# Shaping a nanobody against a DUF721 protein

The target is a DUF721 domain-containing protein from Flavobacteriales, possibly just one domain of it.

Target sequence: MRSQEKSIGEILKLMTREYGMELKLLQAQAIDAWYSEVPPVFKEHISEVFMLERKLIVRLDDDVLRHELHYHRSTLVERINGHLDRPLVQEIILK

Starting nanobody: DVQLVESGGGLVQPGGSLRLSCAASESIFSNNIMAWYRQGPGEQRELVAVISSGGITVYADSVKGRFTISRDNAKNMVYLLMSNLRPEDTAVYYCNRLHGEPWGQGTQVTVSS

Predicted starting complex, target first:
Amino acid sequence: MRSQEKSIGEILKLMTREYGMELKLLQAQAIDAWYSEVPPVFKEHISEVFMLERKLIVRLDDDVLRHELHYHRSTLVERINGHLDRPLVQEIILK
Amino acid sequence: DVQLVESGGGLVQPGGSLRLSCAASESIFSNNIMAWYRQGPGEQRELVAVISSGGITVYADSVKGRFTISRDNAKNMVYLLMSNLRPEDTAVYYCNRLHGEPWGQGTQVTVSS
Repeated sequence: MRSQEKSIGEILKLMTREYGMELKLLQAQAIDAWYSEVPPVFKEHISEVFMLERKLIVRLDDDVLRHELHYHRSTLVERINGHLDRPLVQEIILK
Repeated sequence: DVQLVESGGGLVQPGGSLRLSCAASESIFSNNIMAWYRQGPGEQRELVAVISSGGITVYADSVKGRFTISRDNAKNMVYLLMSNLRPEDTAVYYCNRLHGEPWGQGTQVTVSS
């Protein structure tokens, strides 16, 4: 009983670790893809880019540029996911 | 046909180094996340390191700082450079695309005094 429970728990722990490593990898790819898709003029106005699970969070210091990117969010999601080994990004959150 | 061939294993003392190689078929390798797994005696196969098609890497905490995964996309090769080896690194090492099947034969790494 005890050894069987420990073995099952070890299997689940290994599976969780594997999914966590894949998520970290895909998140890093998404950030790289974001920078490859964004025009250079926007880059100096981006103060922060990170992933929270399947959401790409981008902080901008210019309201006009934020509004412009908001309009193109769906297209950017598709383009970013096209760079990844496997699609990850569900939405882009502009702050 | 043989789709995955791991090599470079052997017997090494603690603190030593080994470089593992993996030759993969194009269908397994091309544009895929590649990975090294290991399976110790009586243990489940566990993921050790992954590398994206573009070269971005992630490591299990147990090997971070000691192991380096790399790939050569022109040759369909994946490598694992293992440094500062410990007895607990003793295992059969397997290469595959992430979540892939089937498996190769693996290459045995034994770290023993």

All structures here are computed, and every effect on binding is an estimate that no experiment has tested. Numbering runs sequentially along each chain rather than following an antibody scheme. Residues belong to the nanobody unless marked as the target's.

The starting design lies against a mostly helical surface. In CDR2, V50, S52, I56 and V58 surround target L25, as does I33 from CDR1. S53 and the backbone of I33 hydrogen-bond to target D85, in a loop. In CDR3, L98 rests on target E22, and H99 hydrogen-bonds to target E18 and E22. Framework contacts include a hydrogen bond from Y37 to target E18 and a salt bridge from E46 to target R17.

## Around target L25 and E22

Problem: I33 touches target L25 and D85, and L98 lies against target E22. What does I33->Y + L98->N do?

Solution: Predicted affinity falls steeply, and the nanobody cannot be placed reliably. Tyrosine may crowd its site, or asparagine may offer too little nonpolar surface, but the two effects cannot be separated.

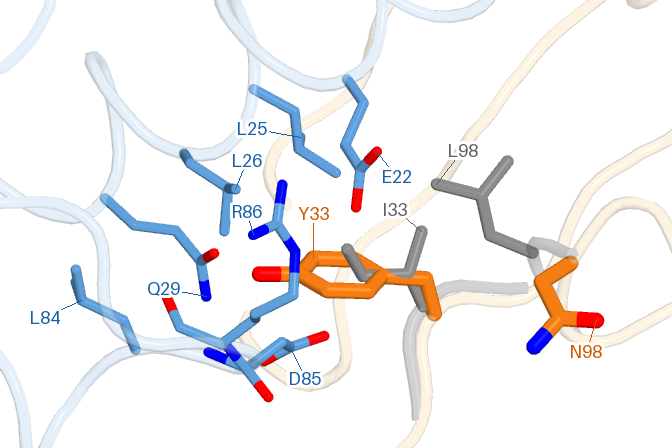
I33->Y + L98->N is laid onto the starting pose, with old side chains gray, new ones orange, and target residues including E22, L25 and D85 blue. These views use one predicted model apiece and draw its polar contacts as dashes; the description keeps to bonds found in a majority of the models.

Problem: The small S52 sits against target L25 and Q29. How does S52->W fare?

Solution: It scores far below the starting design. No dependable pose emerges, so crowding by the large indole ring is only a plausible guess.

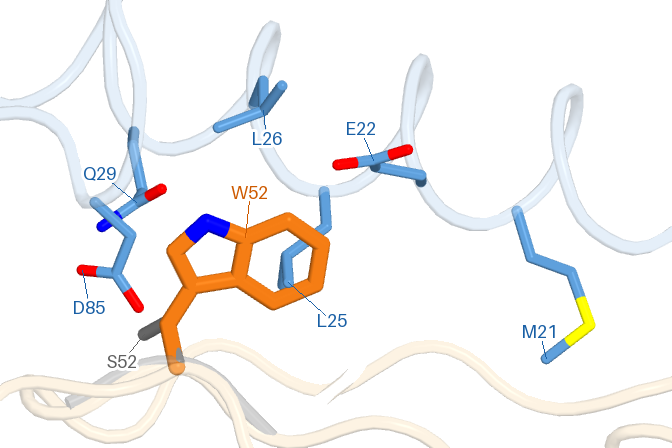
S52->W is overlaid on the starting pose near target L25, Q29 and D85.

Problem: L98 presents a branched hydrocarbon to target E22. What follows from L98->F?

Solution: The modelled interface deteriorates sharply. F98 still touches target E22, but the hydrogen bonds from I33 to target D85 and from Y37 to target E18 disappear, along with the contact between S52 and target Q29. Accommodating the ring may shift the whole nanobody.

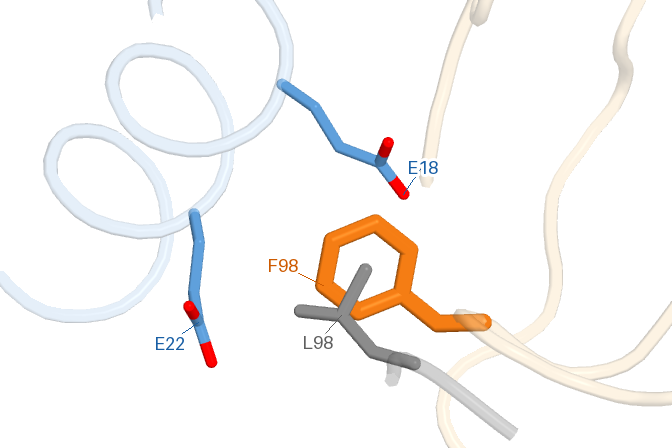
L98->F appears with target E18 and E22.

Problem: V50 rests on target L25, while Y59 only grazes target M21. What is the effect of V50->D + Y59->T?

Solution: The pair is predicted to be strongly deleterious and leaves the binding geometry uncertain. Burying a charge against leucine is usually costly, which makes D50 a suspect, though neither mutation is tried alone.

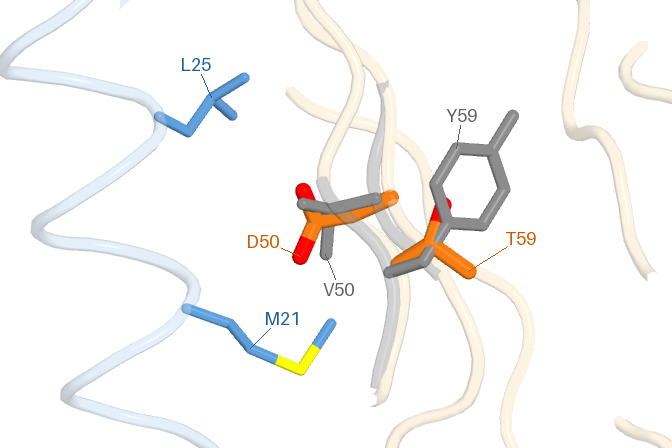
V50->D + Y59->T is superimposed on the starting pose beside target M21 and L25.

Problem: The partner of L98, target E22, is acidic. How does the more polar L98->H compare?

Solution: It is expected to reduce affinity. H98 stays against target E22 but gains no hydrogen bond, so it may shed water without compensation.

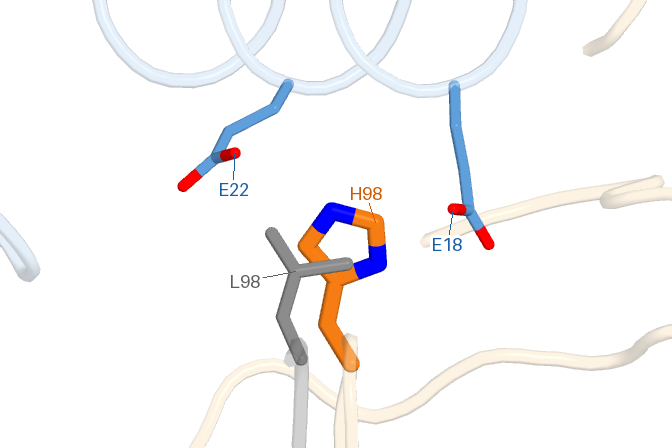
L98->H is shown beside target E18 and E22.

Problem: L98->Y replaces the same leucine on target E22 with a ring bearing a hydroxyl. Which way does the prediction move?

Solution: Predicted affinity falls a long way, with no trustworthy pose to inspect. All three rings tried here lose to leucine, suggesting that the site prefers its aliphatic shape. The starting design remains the running best.

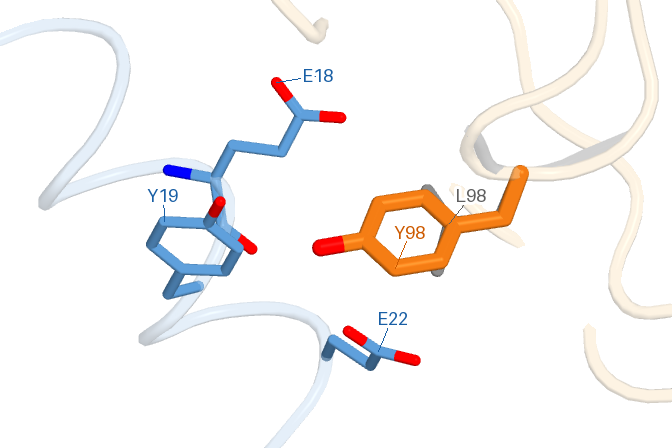
L98->Y is laid onto the starting pose with target E18, Y19 and E22.

## The CDR loops and the target's acidic residues

Problem: I56 contacts target L25, A28 and Q29, and T57 just brushes target L25. What comes of I56->N + T57->M?

Solution: The modelled interface improves, and this design becomes the running best. N56 leaves target L25, keeps target A28 and Q29, and adds a hydrogen bond to target D32. M57 remains marginal to the interface, and Q44 loses its contact with target L14. The new bond is a likely contributor, but the gain belongs to the pair.

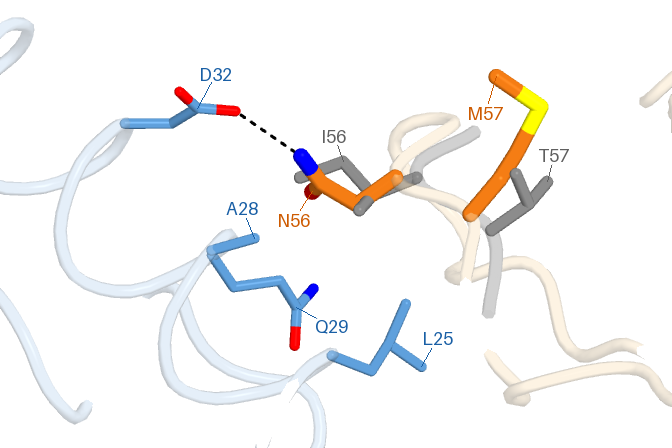
I56->N + T57->M appears with target L25, A28, Q29 and D32.

Problem: In the running best, H99 touches target Y19 and hydrogen-bonds to target E22. What does H99->R change?

Solution: Predicted affinity rises, and R99 is carried forward. It lies along target E18 and forms a salt bridge with target E22. Arginine is more reliably charged than histidine, and pairing it with this acidic patch seems to outweigh the nearby positive charge of target R86.

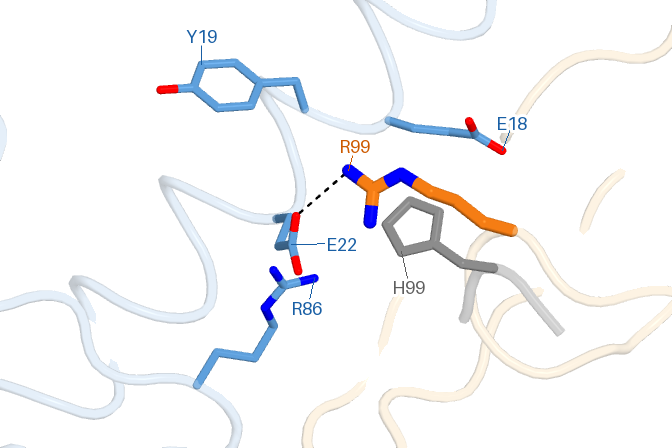
H99->R is drawn among target E18, Y19, E22 and R86.

Problem: I33 lies against target L25 and D85, while R99 touches target E18 and pairs with target E22. Where does I33->P + R99->Q land?

Solution: It scores far below the running best, and its placement is unreliable. Glutamine cannot make a salt bridge, and proline constrains the backbone and removes its amide hydrogen. Either could be responsible.

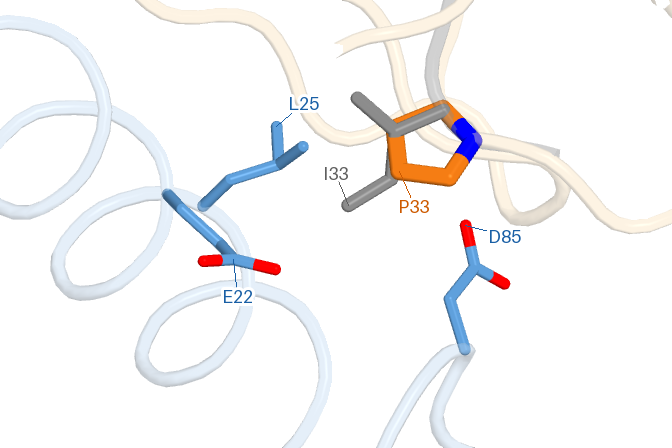
I33->P is overlaid on the earlier pose near target E22, L25 and D85.

Problem: N56 meets target A28 and Q29 and bonds to target D32, and L98 now touches target E18 and E22. What happens with N56->R + L98->A?

Solution: This design is expected to reduce affinity greatly. Without a credible pose, there is no telling whether arginine reaches target D32. It may be too long, or alanine may leave a gap at position 98.

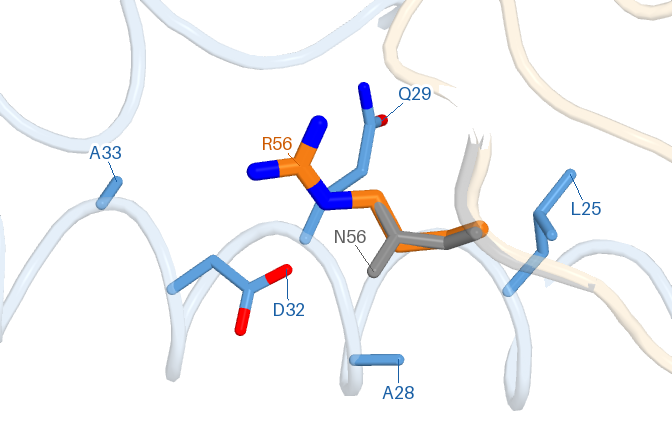
N56->R is superimposed on the earlier pose near target A28, Q29 and D32.

Problem: N56->D keeps the shape of the side chain that contacts target A28, Q29 and D32, but changes its charge. What is the result?

Solution: The mutation is predicted to be deleterious. D56 still meets target A28 and Q29, but the hydrogen bond is gone and its negative charge sits close to target D32, which probably repels it.

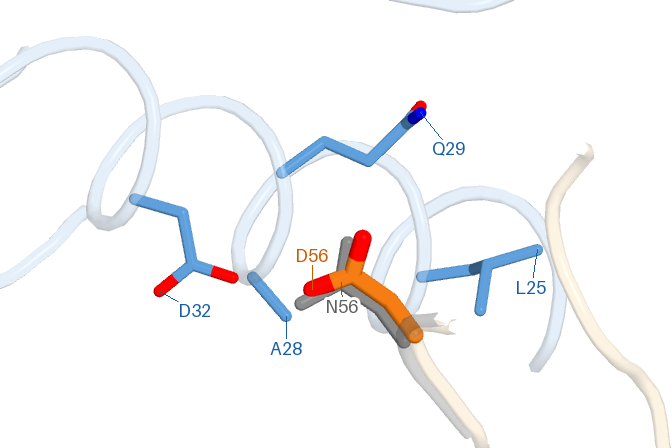
N56->D is shown with target L25, A28, Q29 and D32.

Problem: I33->L swaps the residue on target L25 and D85 for its isomer. How does the interface respond?

Solution: The modelled interface deteriorates. L33 keeps both partners and also reaches target E22, so the contacts do not explain the loss. Isoleucine's branching near the backbone may suit this position better.

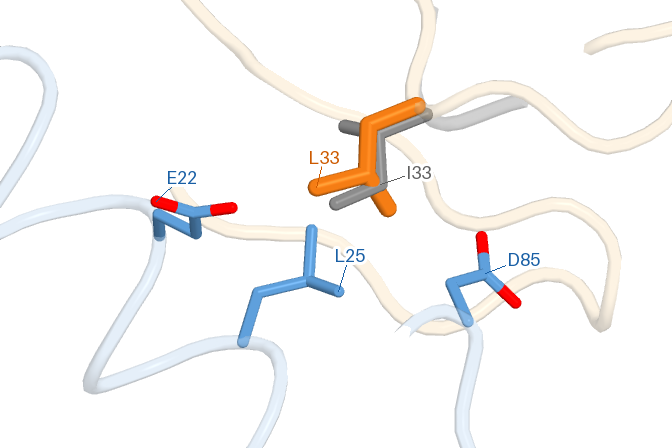
I33->L appears beside target E22, L25 and D85.

## CDR2 beside target Q29, D32 and D85

Problem: G54 has no side chain and scarcely reaches target Q29. What does G54->T do?

Solution: It is predicted to be beneficial and joins the running best. T54 hydrogen-bonds to target Q29, while S52 loses its contact with that residue. A polar bond from a previously idle position seems to be worth the trade.

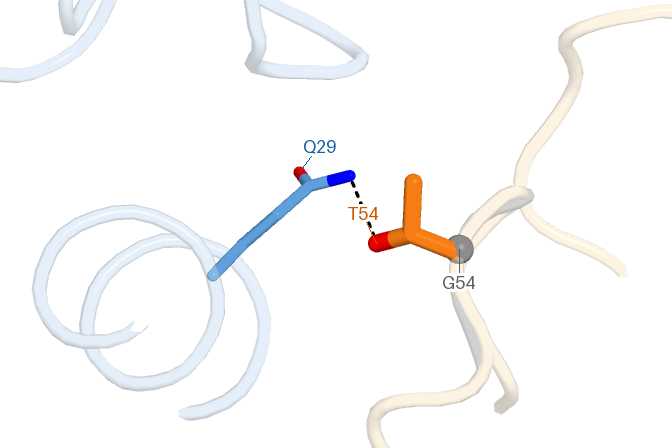
G54->T is drawn with target Q29.

Problem: S53 hydrogen-bonds to target D85 through both backbone and side chain. How does S53->A fare?

Solution: Predicted affinity falls sharply. A53 makes neither bond and hardly meets target D85. The serine hydroxyl probably does two jobs, binding the aspartate and holding the loop where the backbone bond can form.

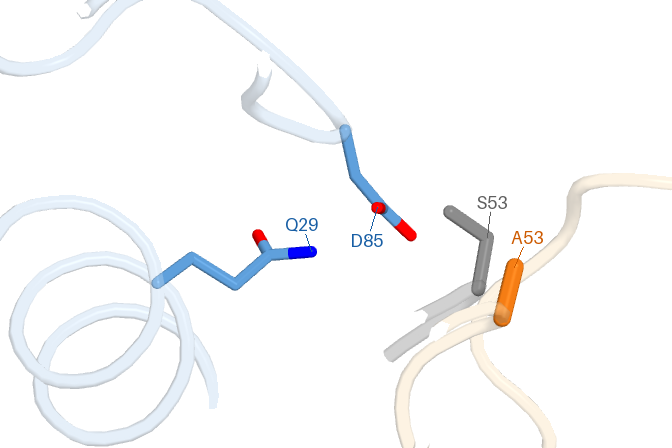
S53->A is shown near target Q29 and D85.

Problem: N56 rests on target A28 and Q29 and bonds to target D32. What follows from the shorter N56->S?

Solution: It scores below the running best. S56 retains the same partners and the hydrogen bond, so the contacts offer no explanation. Asparagine's longer reach may give better geometry.

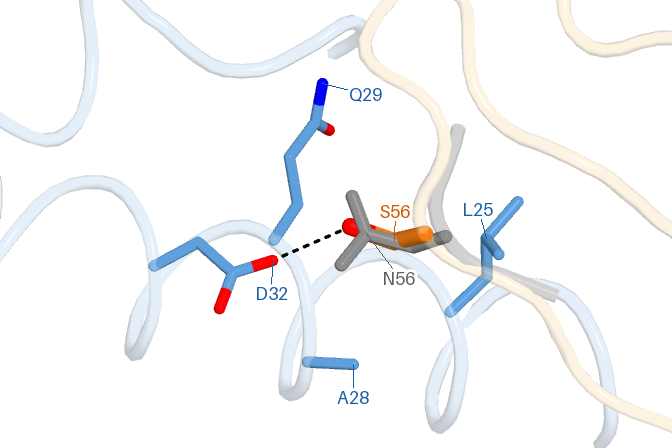
N56->S appears with target L25, A28, Q29 and D32.

Problem: I51 only skims target L25, and T54 hydrogen-bonds to target Q29. What is the effect of I51->Y + T54->N?

Solution: The pair is expected to reduce affinity. N54 keeps the bond and lies against target Q29, S52 regains contact there, and Y51 remains peripheral. Farther away, Y37 loses its packing against target L14 and E18. The nanobody may have shifted, though neither mutation can be singled out.

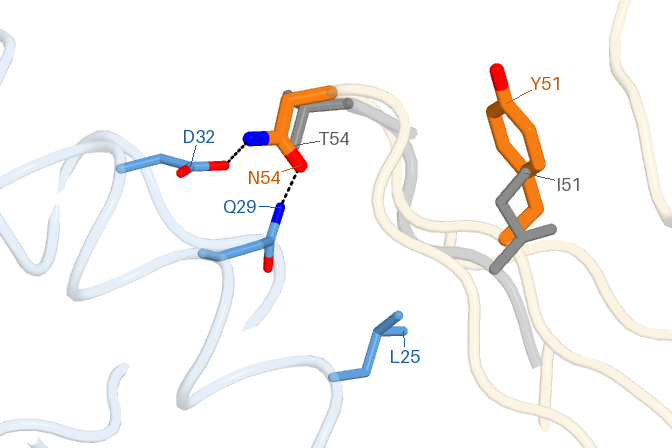
I51->Y + T54->N is drawn with target L25, Q29 and D32.

## The whole interface

The best design overall carries G54->T + I56->N + T57->M + H99->R. It scores far above the starting design, and its interface is predicted with confidence.

Final sequence: DVQLVESGGGLVQPGGSLRLSCAASESIFSNNIMAWYRQGPGEQRELVAVISSTGNMVYADSVKGRFTISRDNAKNMVYLLMSNLRPEDTAVYYCNRLRGEPWGQGTQVTVSS

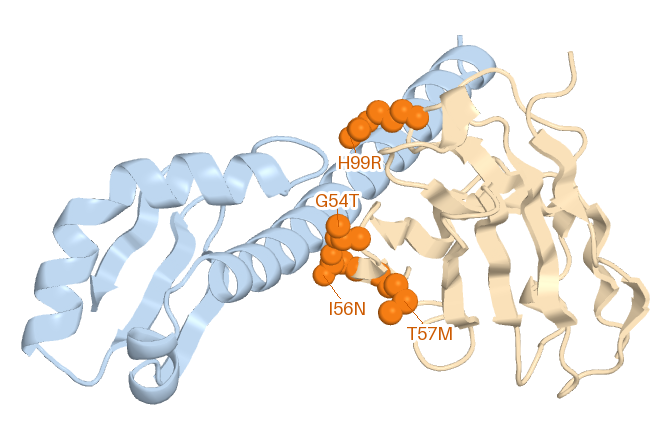
The final complex shows the target in pale blue and the nanobody in pale orange, with side chains changed from the start as orange spheres.

The predictions favor a nonpolar center bordered by well-matched polar groups. I33, L47, V50 and V58 cover the patch formed by target M21 and L25, and isoleucine is preferred even to leucine at position 33. Framework Y37 and E46 engage target E18 and R17, though no mutation tests their importance.

In CDR2, the models favor neutral hydrogen-bonding side chains: serine at 53 for target D85, threonine at 54 for target Q29, and asparagine at 56 for target D32. The contribution of M57 is unresolved. In CDR3, they favor aliphatic leucine at 98 and positively charged arginine at 99, against target E18 and E22.

They argue against tryptophan at 52, rings at 98, a negative charge or a shorter side chain at 56, and loss of the hydroxyl at 53. Aspartate at 50 and tyrosine or proline at 33 also look unfavorable, although that evidence comes only from paired mutations.